# Minibinder variants against a CMP/dCMP-type deaminase domain-containing protein

Target sequence: MAAVIEFSRQNIRQETGGPFAAGIFEKESGRLVMLGVNRVMPLNCSSAHAEVMAISLAQQKLENFDLGAPGMPEHELVVNWRPCIMCLGALMWSGARHLTIAGSGPELEEITGFDEGFVPDDWQAQLALRSISVTDNMLTEKAVEVFYEFAKSGSHVYNARQGS

Starting binder sequence: QDLEKAYDIQENLFVAVLELMDNLDEGDEDAERLLENTIRIALIANLRLQASPFGEPVDIEEYYEEVRREFGDEPATLAVLRKAAGL

In silico complex, binder last:
Amino acid sequence: MAAVIEFSRQNIRQETGGPFAAGIFEKESGRLVMLGVNRVMPLNCSSAHAEVMAISLAQQKLENFDLGAPGMPEHELVVNWRPCIMCLGALMWSGARHLTIAGSGPELEEITGFDEGFVPDDWQAQLALRSISVTDNMLTEKAVEVFYEFAKSGSHVYNARQGS
Amino acid sequence: QDLEKAYDIQENLFVAVLELMDNLDEGDEDAERLLENTIRIALIANLRLQASPFGEPVDIEEYYEEVRREFGDEPATLAVLRKAAGL
């Protein structure tokens, strides 16, 4: 988690994307399979969220759409904050068995102004129905520091429908 | 193959980041700069990997040239890259 948070910070400081980073890891060994960072603005792609990039490229690297296919180790998605509704969908179909996040509270939206979309109140129960466990509140203060740094930087918030 | 090499470099640089973070003393400006630079060269590799599905294939020699151009006066940073790349 600490390293993923630092990648999210450096993505802001280097002006390479938004304050989000994710990784797909082998759960037991801790081995990195693939990193993803937010690339919505630089790639002109609204779905280029850190989680979608990490999942998609991990699956390409492993040559399998299912990270939980027979013979695979268990995989974990580690991301600095609770995924938006799109990325929760990507996670549900990824084959990953675990989600680890620094937090899931209102801090992201309140500090940065990003719109996470419609996330159902029972989002953890929906993941559990698909055998995806959640570890929350890992290094929350460190992750929130990145959101404050983003807000102070004057960086563009890329919510949709910004024209009238 | 360039794509497979970029995968290995990203993984090895991530390990280097973890080691630097574990050994970081507060106020050691040289260590803090090396950590920041190591994350930077890992991001450059990752951004090229993320662009590859959008018609920008990974060219590992261009990646090396970009790092050398940005960090040509940073021998500790270049040493981290050489180790991660097996050079």
């Amino acid at each position: 988690m600490a390293a993923v948070i630092e990648f999210s910070r450096q993505n802001i400081r280097q002006e390479t994307g938004g304050p989000f980073a994710a990784g797909i890891f082998e759960k037991e060994s801790g081995r990195l399979v693939m990193l993803g960072v937010n690339r919505v603005m630089p790639l002109n792609c609204s779905s280029a969220h850190a989680e979608v990039m990490a999942i998609s490229l991990a699956q390409q690297k492993l040559e399998n759409f299912d990270l939980g296919a027979p013979g695979m180790p268990e995989h974990e998605l580690v991301v600095n904050w609770r995924p938006c509704i799109m990325c929760l969908g990507a996670l549900m179909w990824s084959g990953a068995r675990h989600l680890t996040i620094a937090g899931s509270g209102p801090e992201l939206e309140e500090i940065t102004g990003f719109d996470e979309g419609f996330v159902p109140d029972d989002w953890q129960a929906q993941l559990a129905l698909r055998s995806i466990s959640v570890t929350d509140n890992m290094l929350t203060e460190k992750a929130v520091e990145v959101f404050y740094e983003f807000a102070k930087s004057g960086s563009h918030v890329y919510n949709a429908r910004q024209g009238s | 193959q360039d794509l497979e090499k970029a995968y290995d470099i990203q993984e090895n640089l991530f390990v280097a980041v973890l080691e630097l973070m574990d050994n970081l003393d507060e106020g050691d400006e040289d260590a803090e700069r090396l950590l920041e630079n190591t994350i930077r060269i890992a991001l450059i590799a990752n951004l090229r990997l993320q662009a590859s599905p959008f018609g920008e294939p990974v060219d590992i020699e261009e990646y090396y040239e970009e790092v050398r151009r940005e960090f040509g006066d940073e021998p500790a940073t270049l040493a981290v890259l050489r180790k991660a790349a097996g050079l």

Every structure and outcome here is a computed prediction rather than a laboratory measurement.

## Step 1: L18P and E36V

Against the target, the L18P/E36V variant is predicted to perform worse than the starting design, which remains the current lead. In the binder's first helix, proline rests against target A3, which L18 only grazes. In the second, E36 lightly touches target Q10, R13 and Q14, whereas valine brushes only Q10. Proline may strain the helix, and valine may suit these polar neighbors poorly, but their effects cannot be separated.

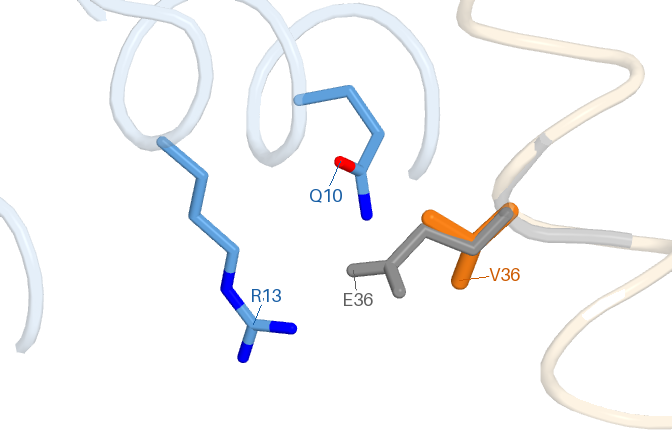
Binder E36V beside target Q10 and R13, with the old side chain gray, the new one orange and target residues blue. Each close-up shows one of several predicted models, with close polar atoms joined by dashes; the description keeps to bonds found in a majority of the models.

## Step 2: F54I

F54I in the binder, when compared with the current lead, produces looser predicted binding. The phenylalanine ring on helix 2 lies against target L43 and C45, while isoleucine scarcely reaches the former and loses the latter. Both side chains are hydrophobic, so the ring's reach and flat shape probably matter.

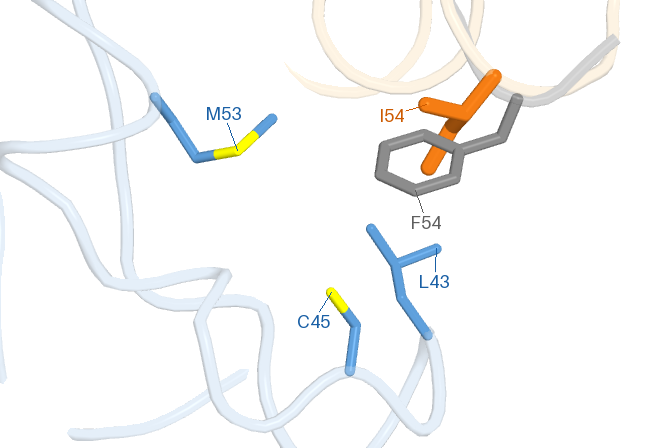
Binder F54I with target L43, C45 and M53.

## Step 3: F14Y and P53V

The modelled interaction made by the F14Y/P53V variant loses strength against the current lead. Tyrosine on helix 1 keeps phenylalanine's neighbors, target A3, F7, F25, L32 and L35. Valine on helix 2 meets target L57 as proline does, although binder Q50 loses its contact with that residue. A hydroxyl may be costly in the nonpolar pocket around binder position 14, but either mutation could be responsible.

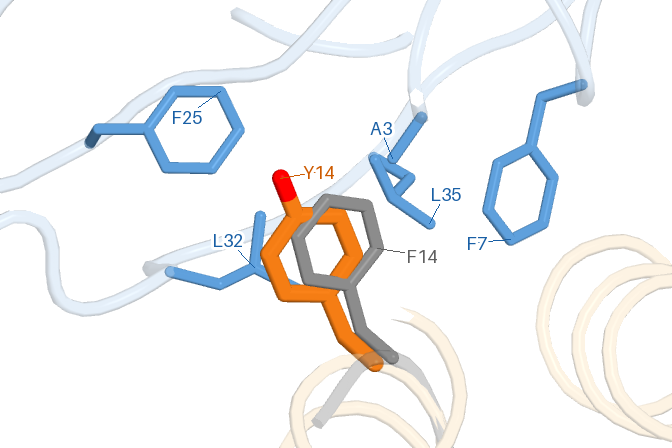
Binder F14Y among target A3, F7, F25, L32 and L35.

## Step 4: L43F

With L43F in place, the target is predicted to be engaged less well than by the current lead. Leucine on helix 2 touches target F7, Q10 and V37; phenylalanine trades V37 for N11 and Q14. Binder R40 loses its hydrogen bond to target Q14, and the bond to the target L35 backbone passes from binder N46 to Q50. The larger ring seems to unsettle its surroundings, even though binder P53 gains contact with target M53.

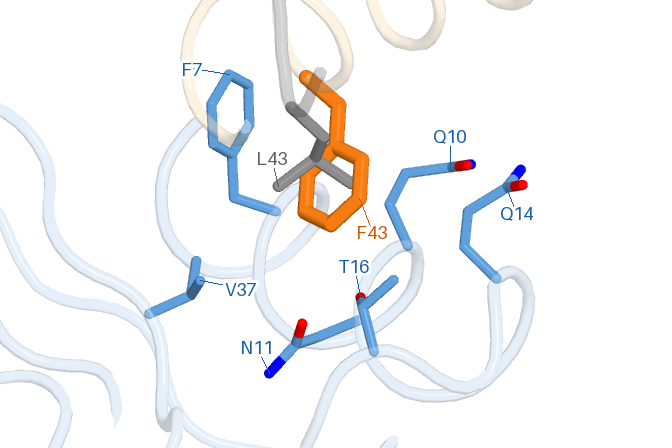
Binder L43F with target F7, Q10, N11, Q14, T16 and V37.

## Step 5: Q10S and Q50Y

With Q10S and Q50Y, the binder is expected to bind far less tightly. Binder Q10 on helix 1 leans on target L35, whereas the shorter serine finds no lasting partner. On helix 2, tyrosine keeps glutamine's contact with target L57 but exchanges M53 for M34. Lost reach at one site and added bulk at the other may both contribute.

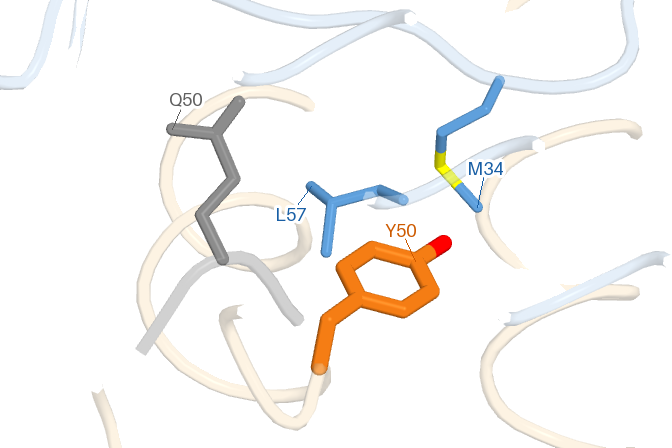
Binder Q50Y near target M34 and L57, with the old binder superimposed on the new pose.

## Step 6: N46W

Relative to the current lead, N46W is predicted to disfavor complex formation. Tryptophan on helix 2 retains asparagine's contact and backbone hydrogen bond with target L35, and spreads over G36, V37, R39, M53 and L57. Meanwhile, binder Q50 parts from target M53, and binder P53 from target L57. The bulky ring plausibly gains its contacts at its neighbors' expense.

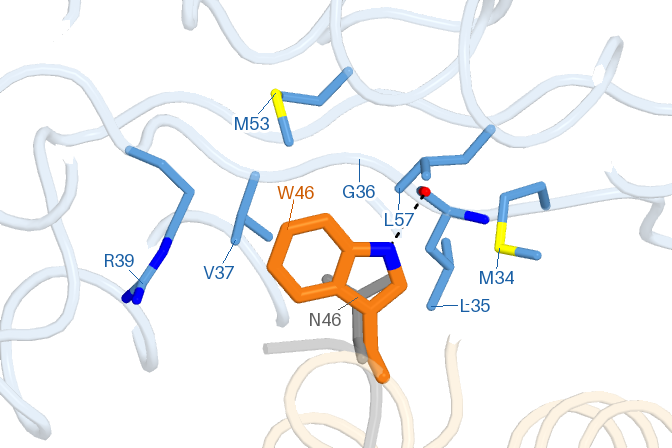
Binder N46W with target L35, G36, V37, R39, M53 and L57.

## Step 7: R40A and P53F

Against the target, the R40A/P53F variant is predicted to perform better than the current lead, and replaces it. Both mutations lie on helix 2. Alanine gives up arginine's hydrogen bond to target Q14 and sits against target Q10. Where proline meets only target L57, phenylalanine also covers M53, S56 and Q60, and binder F54 joins it against target M53. Broader coverage of this target helix is a likely benefit, though this step isolates neither mutation.

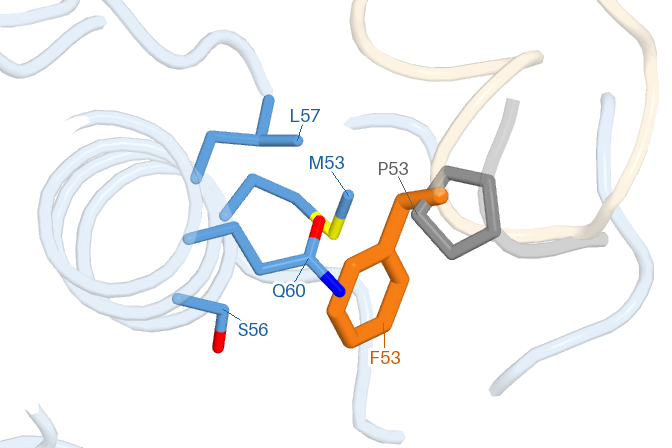
Binder P53F with target M53, S56, L57 and Q60.

## Step 8: A42L

A42L, when compared with the current lead, produces equivalent predicted binding and is not retained. Leucine on helix 2 adds target L35 to alanine's contact with F7. However, binder F14 loses target F7, and binder L49 loses target M34, so gains and losses may cancel.

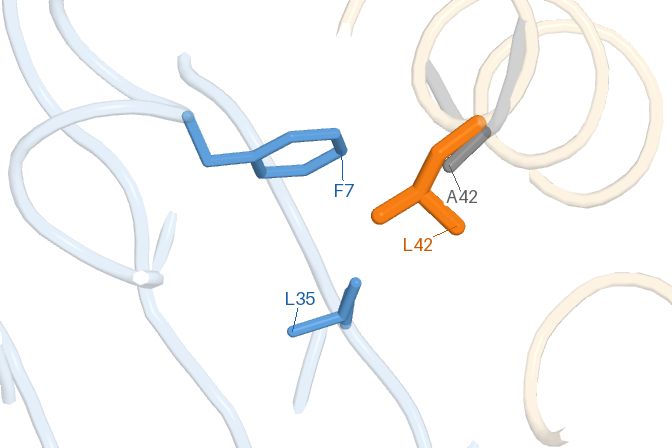
Binder A42L beside target F7 and L35.

## Step 9: N46T

The modelled interaction made by the N46T variant gains strength over the current lead, and the mutation is carried forward. Threonine stays against target L35 without asparagine's hydrogen bond, while binder Q50 gains one to the target V37 backbone. Together with the tryptophan result, this suggests that a compact residue here lets its neighbors settle along the target strand.

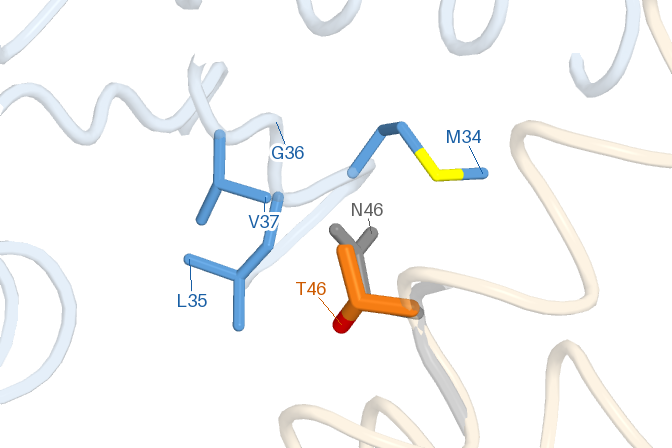
Binder N46T with target M34, L35, G36 and V37.

## Step 10: A40R

With A40R in place, the target is predicted to be engaged better than by the current lead, so this variant takes over. Alanine now only skims target Q10 and Q14. The restored arginine lies along Q14 and hydrogen-bonds to it, and binder E36 gains a hydrogen bond to target Q10. A long polar side chain appears to suit this patch, implying that P53F supplies the gain in step 7.

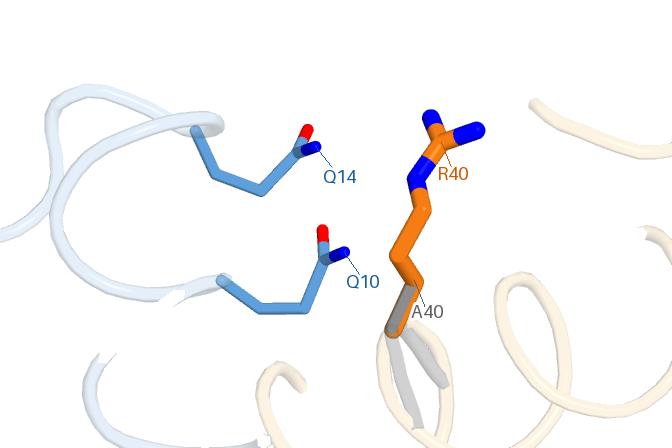
Binder A40R beside target Q10 and Q14.

## Step 11: I39M

With I39M, the binder is expected to bind about as tightly, and the current lead stands. Either residue on helix 2 contacts target E6, F7 and Q10. Nearby, target F7 gains binder V17 but loses binder L43, and binder E36 loses its hydrogen bond. Methionine's similar size and hydrophobicity probably make it an adequate substitute.

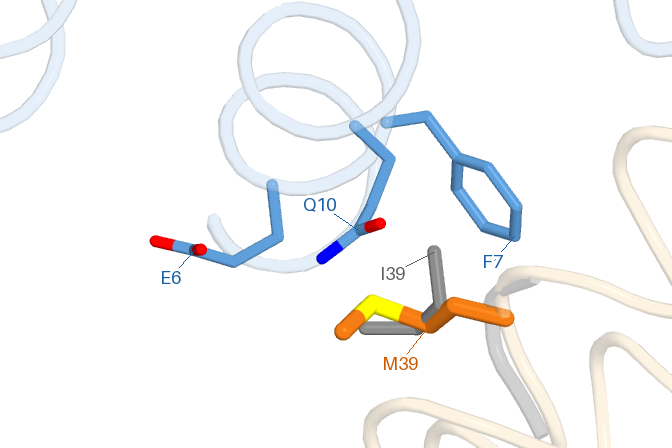
Binder I39M with target E6, F7 and Q10.

## Step 12: L49R

Relative to the current lead, L49R is predicted to disfavor complex formation. Arginine on helix 2 keeps leucine's contact with target M34 and adds L57. Binder Q10, however, loses target L32 and L35, including a hydrogen bond to the L35 backbone. That disruption, or a charge among nonpolar residues, could explain the decline.

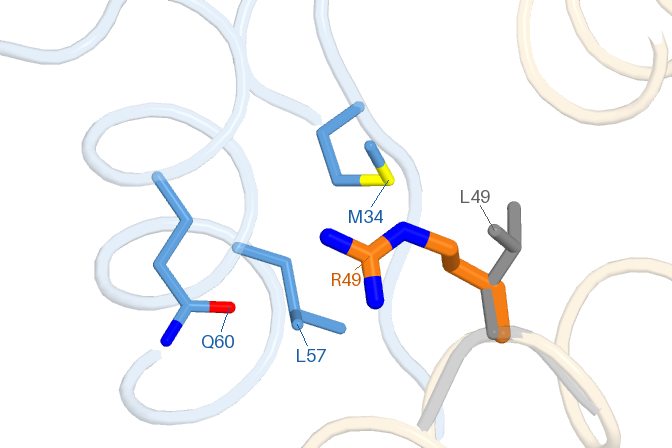
Binder L49R with target M34, L57 and Q60.

## Step 13: L18M and F54Y

Against the target, the L18M/F54Y variant is predicted to perform on par with the current lead, which is kept. Methionine, like leucine, hardly reaches target A3. Tyrosine preserves the ring's contacts with target L43, C45 and M53. Alongside F54I, this is consistent with a preference for an aromatic residue at binder position 54.

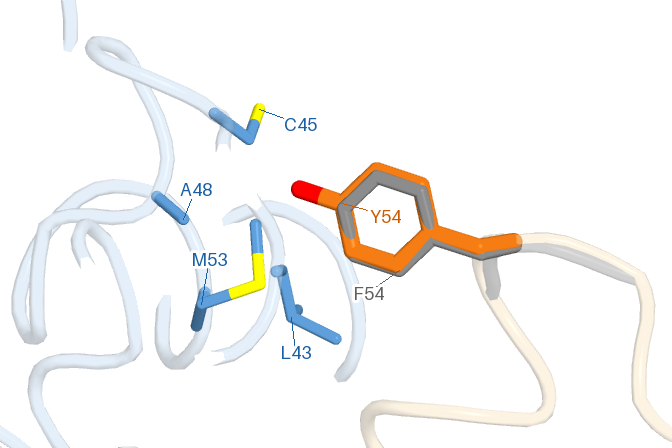
Binder F54Y with target L43, C45, A48 and M53.

## Step 14: L47E and L49F

L47E and L49F, when compared with the current lead, produce much looser predicted binding. Binder L47 on helix 2 rests on target loop residues T16 and R39; glutamate forms a salt bridge with R39 but leaves T16. Phenylalanine keeps leucine's contact with target M34, yet binder Q10 again loses its hydrogen bond to the target backbone. The salt bridge may not repay the cost of stripping water from glutamate, though the added bulk at binder position 49 could also contribute.

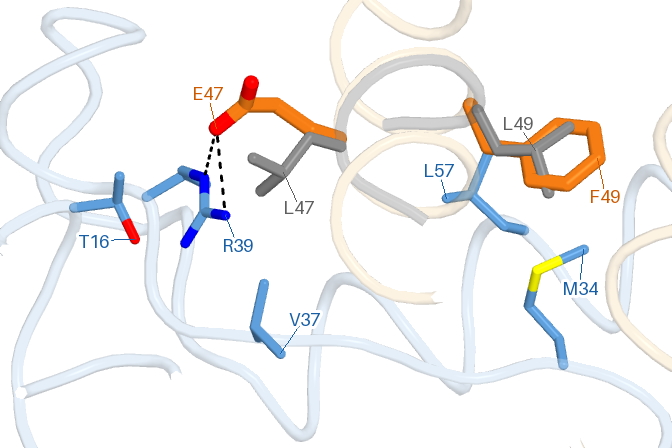
Binder L47E and L49F with target T16, M34, V37, R39 and L57.

## Step 15: R40P

The modelled interaction made by the R40P variant loses strength against the current lead. Proline touches target Q10 but cannot replace arginine's hydrogen bond to Q14, and binder E36 loses its bond to target Q10. The alanine variant lacks the same bonds, suggesting a shared cause, and proline may also distort helix 2.

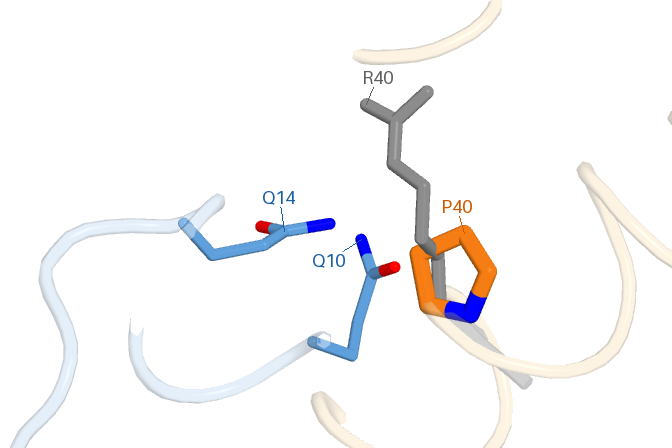
Binder R40P beside target Q10 and Q14.

## The design with N46T and P53F

The best design overall comes from step 10. It differs from the start only by N46T and P53F, ranks far above it, and has a confidently predicted interface.

Final binder sequence: QDLEKAYDIQENLFVAVLELMDNLDEGDEDAERLLENTIRIALIATLRLQASFFGEPVDIEEYYEEVRREFGDEPATLAVLRKAAGL

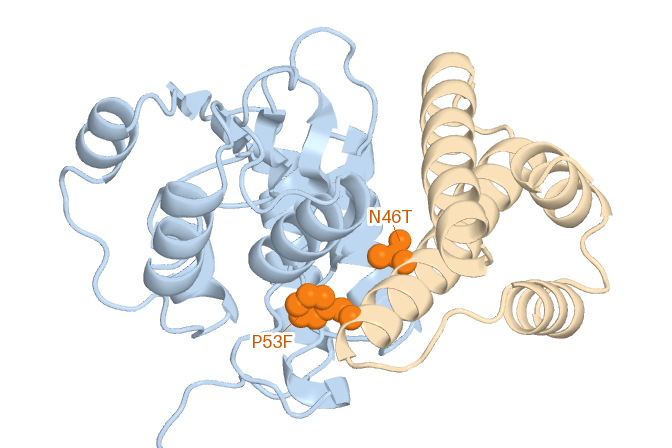
The whole final complex, with the target pale blue, the binder pale orange and the side chains changed by N46T and P53F as orange spheres.

## What this target wants from a binder

The predictions favor aromatic rings at binder positions 53 and 54, covering the target surface around M53, L57, L43 and C45. Phenylalanine serves at both, and tyrosine appears tolerated at 54. The favored binder also keeps F14 in its nonpolar pocket and leucines at 43, 47 and 49, although the evidence for 14 and 47 comes from paired mutations. Binder positions 39 and 42 accept the hydrophobic alternatives tried.

Among the binder's polar residues, the predictions favor a compact threonine at 46 and an arginine at 40 that reaches target Q14. These accompany hydrogen bonds from binder Q10 and Q50 to the target backbone at L35 and V37, and from binder E36 to target Q10.

The predictions argue against large rings at binder positions 43 and 46, alanine or proline at 40, arginine at 49 and isoleucine at 54. Extra contacts, even a salt bridge, are no assurance of tighter predicted binding when existing interactions are lost.